Fitting a nanobody to a helical face of a bacterial DUF1499 protein

Burying a nonpolar side chain is usually favorable, but burying a polar one costs it its water, and something must replace those hydrogen bonds. This site on a bacterial DUF1499 domain-containing protein presents both kinds side by side on a largely helical surface, so a nanobody must cover one while satisfying the other. All structures here are modelled, and every effect on binding is a computed judgment of the predicted interface, with nothing measured.

Target sequence: MSPVPTKLGVFFGYFKPCPDTPNCVSSQATRAGQKIDPISFAGVDRAIAYQVLSEVIAEMPRAEVLVSRIDYIHVEFRSFVFGFLDDTEFALNDTAGRIEVRSASRLGKGDGGTNRKRVEEIRTKFNAKINDLLKR

Starting nanobody: QVQLQESGGGLVQAGGSLRLSCAASGSISNDYSVTWYRQAPGKQREWVATMFSNGVIRYASSVEGRFTLSRDNAKNTVYLQMNSLKPEDTAVYYCNLVEEDDVYWGQGTQVTVSS

The two are predicted to dock like this:
């Protein structure tokens, strides 16, 4: 089991940059292979977005929440087969109405698209829960 | 600043009922969300139910129809009424309270359902 990387978090508005490897995606990346869209919550209070995101994470398999604050969540995901660890970070930007995201594997260079796929799965579930909440 | 106190847990036979309370003390607005999570030994924490600040209530499919959230604003307390309890409901139940800029957790209350 890999240790938690020591420089994760948000510093001066930014995540740790992705290394020069394909096993990292970030909404703040400039390299096309690493770039991913943030998760929008425009028109919804950040507190609601936080709660819905937290529900989604609790429904994801092999997820352990390491940090949970109104503006920042860090989740450790463990692969089923080999126990490899990925770190997914969310920064909830109230002013912009979006969740910046970074997801990266602790070891290796490739991830077979796992980090991108996981973020897109989270986006899909988040959007569904938000849409359901607003429909009331 | 805000402290959450869970109460109402205990041992009950299958088919029985319990009511959990999550009481907030300190300076808090009435504009908050409350979520119950539960965690059985060796298992991942599981979402149970949320009362959102806008009044919407959602339940996990495993508890829908059996559990009911309600709120007493005068006491800053949210209740989880748990009916028709099953052994698989056995867990430590945690309340989580979210207001505009803050997140709070209780220490948890044990619920044990015997067959």
């Amino acid at each position: 089991m890999s240790p938690v990387p020591t420089k994760l978090g948000v510093f001066f508005g930014y995540f740790k940059p992705c290394p020069d490897t394909p096993n990292c995606v970030s909404s703040q990346a400039t390299r096309a292979g690493q770039k991913i869209d943030p998760i929008s919550f425009a028109g919804v209070d950040r507190a609601i977005a936080y709660q819905v995101l937290s529900e989604v994470i609790a429904e994801m398999p092999r997820a352990e929440v390491l940090v949970s604050r109104i503006d920042y969540i860090h989740v450790e995901f463990r692969s089923f087969v080999f126990g490899f660890l990925d770190d997914t970070e969310f920064a909830l930007n109230d002013t912009a109405g979006r969740i910046e995201v970074r997801s990266a594997s602790r070891l290796g260079k490739g991830d077979g698209g796992t980090n991108r796929k996981r973020v897109e799965e989270i986006r899909t579930k988040f959007n569904a829960k938000i849409n359901d909440l607003l429909k009331r | 600043q805000v402290q959450l106190q869970e109460s109402g847990g205990g041992l009950v036979q299958a088919g029985g009922s319990l009511r959990l309370s999550c009481a907030a003390s300190g300076s808090i607005s009435n504009d908050y969300s409350v979520t119950w999570y539960r965690q059985a030994p060796g298992k991942q924490r599981e979402w149970v139910a949320t009362m959102f600040s806008n009044g919407v209530i959602r339940y996990a499919s495993s508890v829908e129809g059996r559990f009911t959230l309600s709120r007493d604003n005068a006491k800053n307390t949210v209740y989880l009424q748990m009916n028709s309890l099953k052994p698989e409901d056995t867990a430590v139940y945690y309340c989580n309270l979210v207001e505009e800029d803050d997140v709070y957790w209780g220490q948890g209350t044990q619920v044990t359902v015997s067959s």

Residues are numbered sequentially along each chain, without an antibody numbering scheme. At the start, the binder's T35, T50 and F52 meet the target helix around Q51, while its V98 and V103 rest against target Y50. Edits are always in the binder, and each mutant is compared with its parent, the best design so far.

What does V98I, in CDR3, do to binding?

Prediction: It is expected to hurt badly. The parent's valine sits against target A47 and Y50, whereas the mutant cannot be placed on the target with confidence. Isoleucine is only one carbon larger, so space may be tight, though no reliable structure shows this.

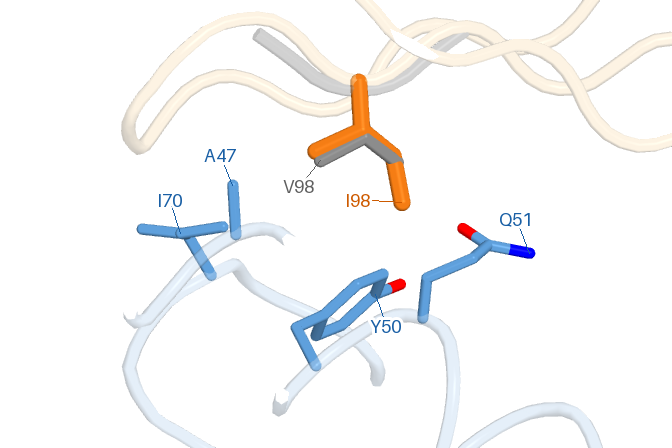
V98I, laid onto the parent's pose, near target A47, Y50 and Q51, with the old side chain gray, the new one orange and target residues blue. Each close-up shows one of several predicted models, with close polar atoms joined by dashes; only those that persist from model to model count as bonds in the text.

How does F52Y, in CDR2, fare?

Prediction: This edit is expected to help greatly. Phenylalanine lies against target I48, Q51, V52 and L133. Tyrosine keeps Q51 and L133, gives up I48 and V52, and both packs against and hydrogen-bonds to E55. A ring tipped with a hydroxyl plausibly suits this border between leucine and carboxylate. The mutant becomes the parent.

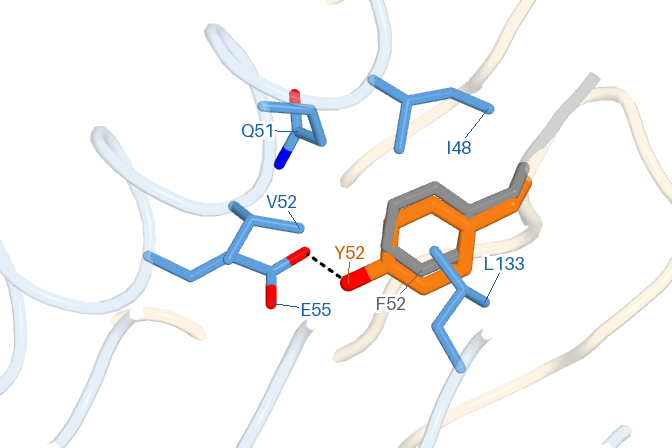
F52Y among target I48, Q51, V52, E55 and L133.

With Y52 in place, what comes of V98I?

Prediction: It is expected to hurt. Isoleucine retains valine's contacts with target A47 and Y50 and adds Q51, while binder D101 reaches target I70. These added contacts do not explain the setback, but valine is preferred in both backgrounds and stays.

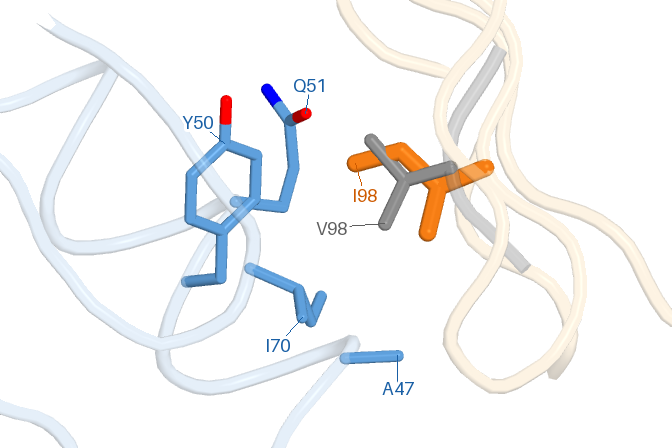
V98I beside target A47, Y50, Q51 and I70.

What follows from Y52L and N54R in CDR2, together with D101S in CDR3?

Prediction: The trio is expected to hurt severely, and no dependable complex emerges. Leucine cannot make Y52's hydrogen bond to target E55, and serine cannot make D101's salt bridge to target R46. Arginine also adds positive charge where N54 grazes target R136. Any of these could contribute.

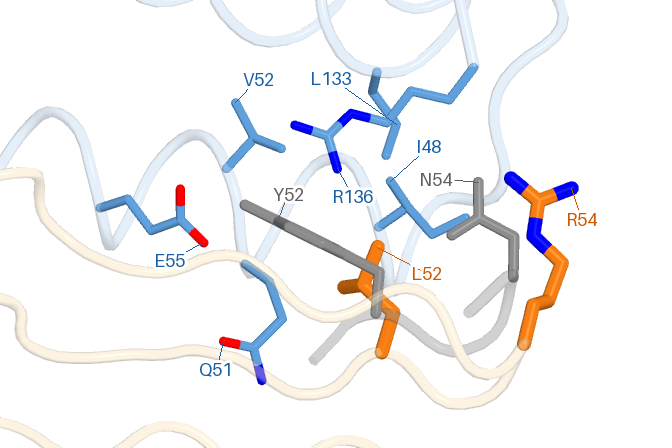
Y52L and N54R, with target Q51, E55, L133 and R136.

And if Y52L comes with N54V and the CDR3 edit E100Y?

Prediction: Again the edits are expected to hurt a great deal. Leucine still touches target Q51 and L133 but loses E55. Positions 54 and 100 only skim the target before and after, which makes the loss of tyrosine the likeliest cause, though it is not isolated.

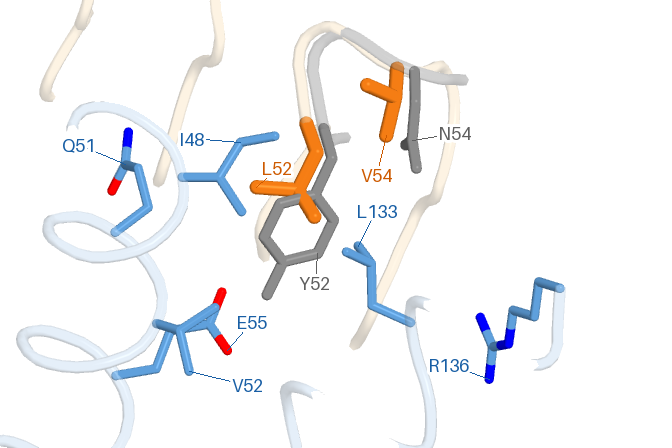
Y52L and N54V near target I48, Q51, E55 and L133.

What is the effect of D31K and S33N, both in CDR1?

Prediction: Together they are expected to help. Neither old residue has a steady target contact. K31 now forms a salt bridge with target D45, and N33 hydrogen-bonds to the backbone of target A47 and rests on Q51. Binder Y37 also gains a hydrogen bond to Q51, although D101 loses its salt bridge to target R46. Complementary charge and a longer polar side chain seem to bring this loop into play, but the credit cannot be divided. Both edits join the parent.

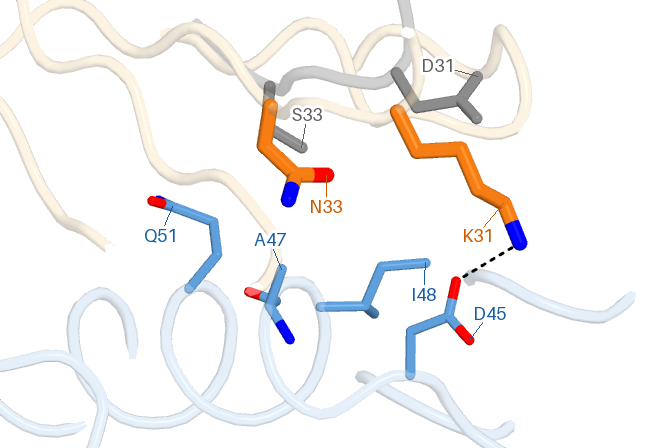
D31K and S33N beside target D45, A47 and Q51.

How does binding respond to V103F, in CDR3?

Prediction: The edit is expected to hurt substantially. Valine nestles against target Y50 and I70, while phenylalanine leaves Y50 and lies on S68, R69 and I70. Framework Q44 of the binder also loses hydrogen bonds to the target backbone at A58, M60 and R62. The ring may be too bulky for valine's niche, shifting the nanobody enough to disturb a separate anchor.

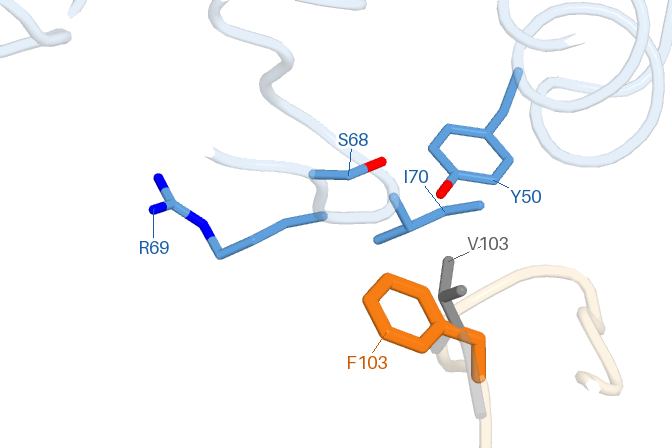
V103F against target Y50, S68, R69 and I70.

What happens with T50Q in CDR2 and D101N in CDR3?

Prediction: This pair is expected to hurt considerably. T50 hydrogen-bonds to target Q51 and E55, but the longer glutamine engages only E55. Binder N33 loses its bond to target A47, and Y37 its bond to Q51. Position 101 makes little contact either way, so the disrupted network around Q51 is the more probable explanation.

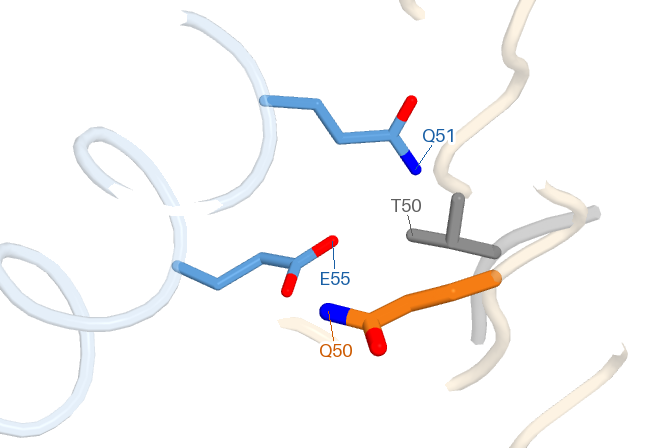
T50Q next to target Q51 and E55.

Where do the CDR2 edits Y52W and R58Y lead?

Prediction: They are expected to hurt heavily, leaving the binding arrangement uncertain. Tryptophan is larger than Y52 and lacks its hydroxyl for target E55, while tyrosine cannot reproduce R58's salt bridge to target D132. This mutant cannot separate the two effects.

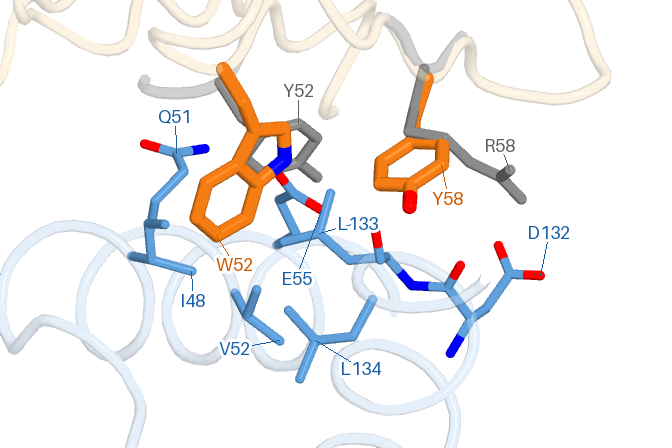
Y52W and R58Y, laid onto the parent's pose, near target E55, D132 and L133.

What about T35V in CDR1 combined with V103R in CDR3?

Prediction: The combination is expected to hurt. Valine resembles T35 in shape and still packs on target Q51, but has no hydroxyl to bond with it. R103 trades I70 for R69, stays on Y50, and hydrogen-bonds to Y50 and the backbone of S68, all on the target. Meanwhile, binder Y37 loses its bond to target Q51, and Q44 its bond to the backbone of target A58. The new bonds apparently do not repay these losses.

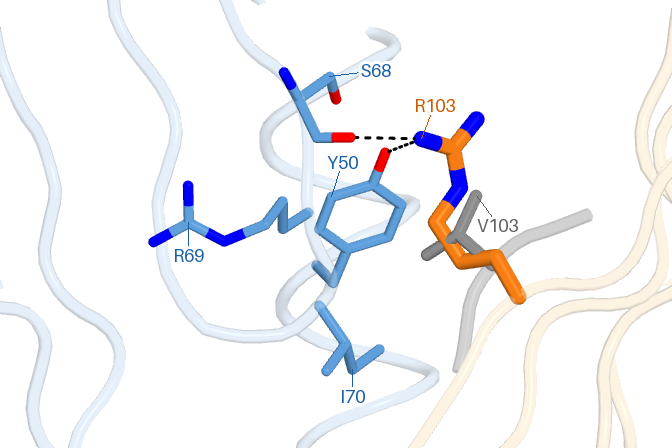
V103R with target Y50, S68, R69 and I70.

How do Y52I and N54S in CDR2 fare alongside N96D, at the base of CDR3?

Prediction: They are expected to hurt sharply. Isoleucine merely brushes target Q51 and L133, without tyrosine's bond to E55, and positions 54 and 96 lose what faint contact they have. Binder K31 and N33 also let go of target D45 and A47, suggesting that the loosening spreads to CDR1.

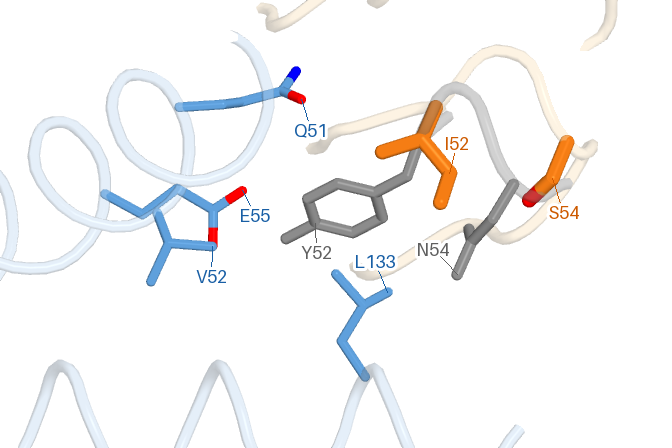
Y52I and N54S near target Q51, V52, E55 and L133.

What results from T50I and Y52R, both in CDR2?

Prediction: The mutant has no trustworthy docked structure, and its edits are expected to hurt markedly. Both remove hydroxyl-bearing partners of target E55, and T50I also removes a partner of Q51. Arginine could in principle pair with E55, but opposite charge evidently does not suffice in this combination.

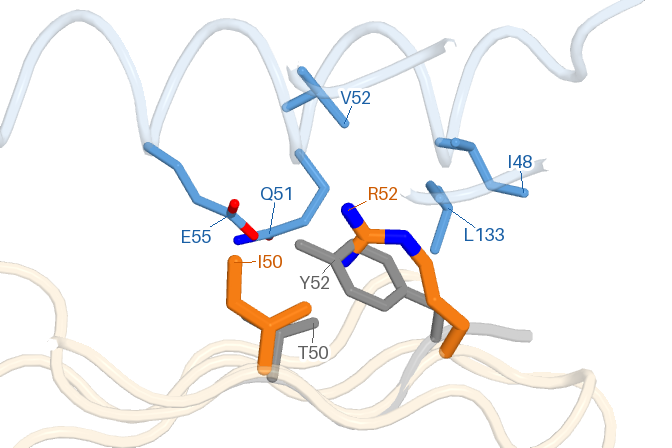
T50I and Y52R, laid onto the parent's pose, around target Q51, E55 and L133.

What if N33R in CDR1 accompanies Y52I?

Prediction: These edits are expected to hurt greatly, and the model settles on no convincing placement. A long, charged arginine may not fit where N33 meets the backbone of target A47, and isoleucine again lacks tyrosine's ring and hydroxyl. Either could be responsible.

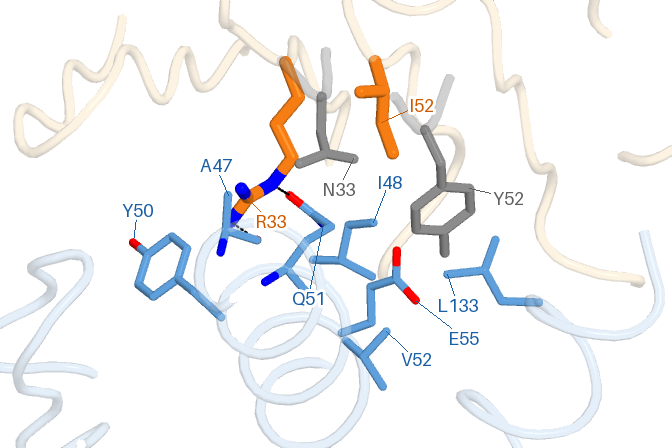
N33R and Y52I with target A47, Q51, E55 and L133.

What does K31E in CDR1 do when paired with V103F?

Prediction: Jointly they are expected to hurt badly. Glutamate replaces the salt bridge to target D45 with neighboring negative charges, and phenylalanine leaves target Y50 and I70 for S68 and R69. Repulsion is plausible, but V103F is already very damaging alone, so the cost of K31E remains unknown.

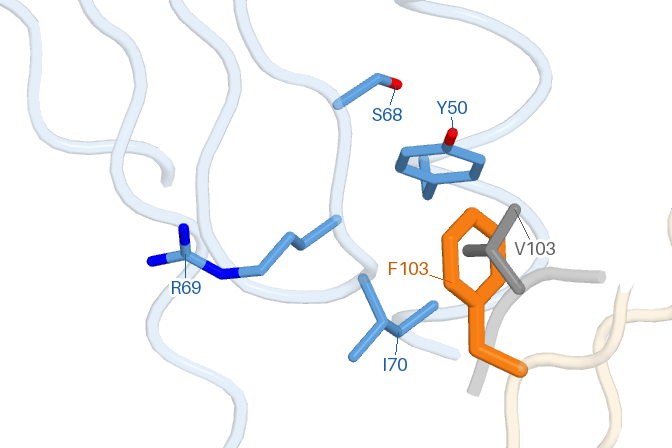
V103F beside target Y50, S68, R69 and I70.

What comes of V34M in CDR1, R58S in CDR2 and D102G in CDR3?

Prediction: The set is expected to help. Serine gives up R58's salt bridge to target D132 and only grazes R136. Position 34 has no steady contact before or after, and position 102 still just skims target I70. Elsewhere, binder W47 gains packing on target E59, and Y52 on target V52. The nanobody may settle more snugly, but the contacts do not reveal which edit is responsible. All three are kept.

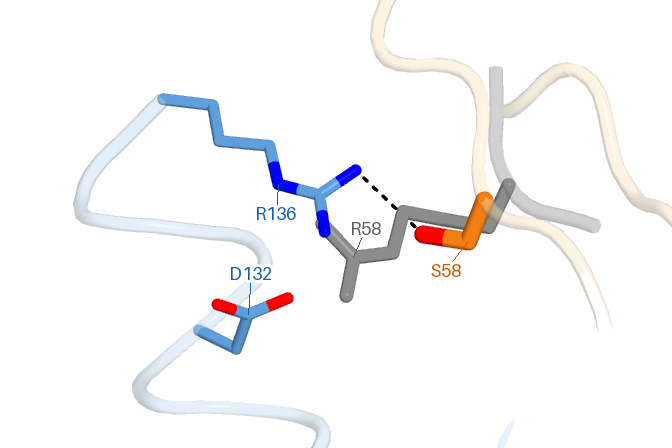
R58S near target D132 and R136.

That mutant is the best design overall. It carries D31K, S33N, V34M, F52Y, R58S and D102G, has a confidently modelled interface, and is predicted to bind far better than the starting nanobody.

Final nanobody: QVQLQESGGGLVQAGGSLRLSCAASGSISNKYNMTWYRQAPGKQREWVATMYSNGVISYASSVEGRFTLSRDNAKNTVYLQMNSLKPEDTAVYYCNLVEEDGVYWGQGTQVTVSS

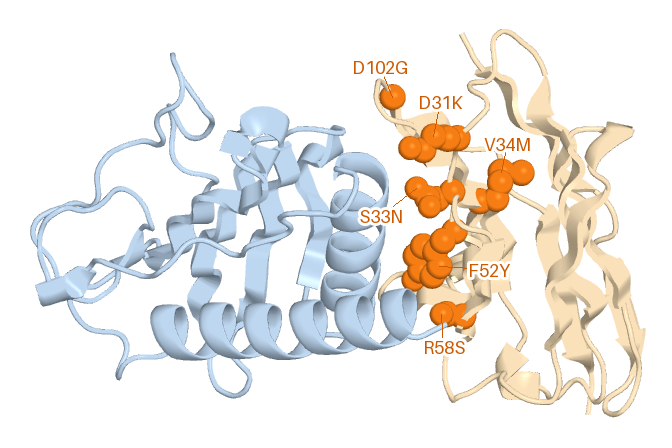
The final complex, with the target pale blue, the binder pale orange and side chains that differ from the start as orange spheres.

For this target, the predictions favor a close-fitting polar network around its Q51 and E55. Binder Y52 has the clearest support, offering a ring for target L133 and a hydroxyl for E55. Binder T35, Y37 and T50 hydrogen-bond to Q51, and N33 to the backbone of A47. At the edges, the favored design sets a positive K31 opposite target D45 and keeps Q44 bonded to the target backbone around A58 to A63. Against target Y50, small nonpolar valines are preferred at binder positions 98 and 103.

The predictions argue against enlarging either valine. They also disfavor replacing Y52, T35 or T50, although those replacements all come with other edits. Salt bridges alone are a poor guide, since those made by binder D101 and R58 both disappear in mutants predicted to bind better.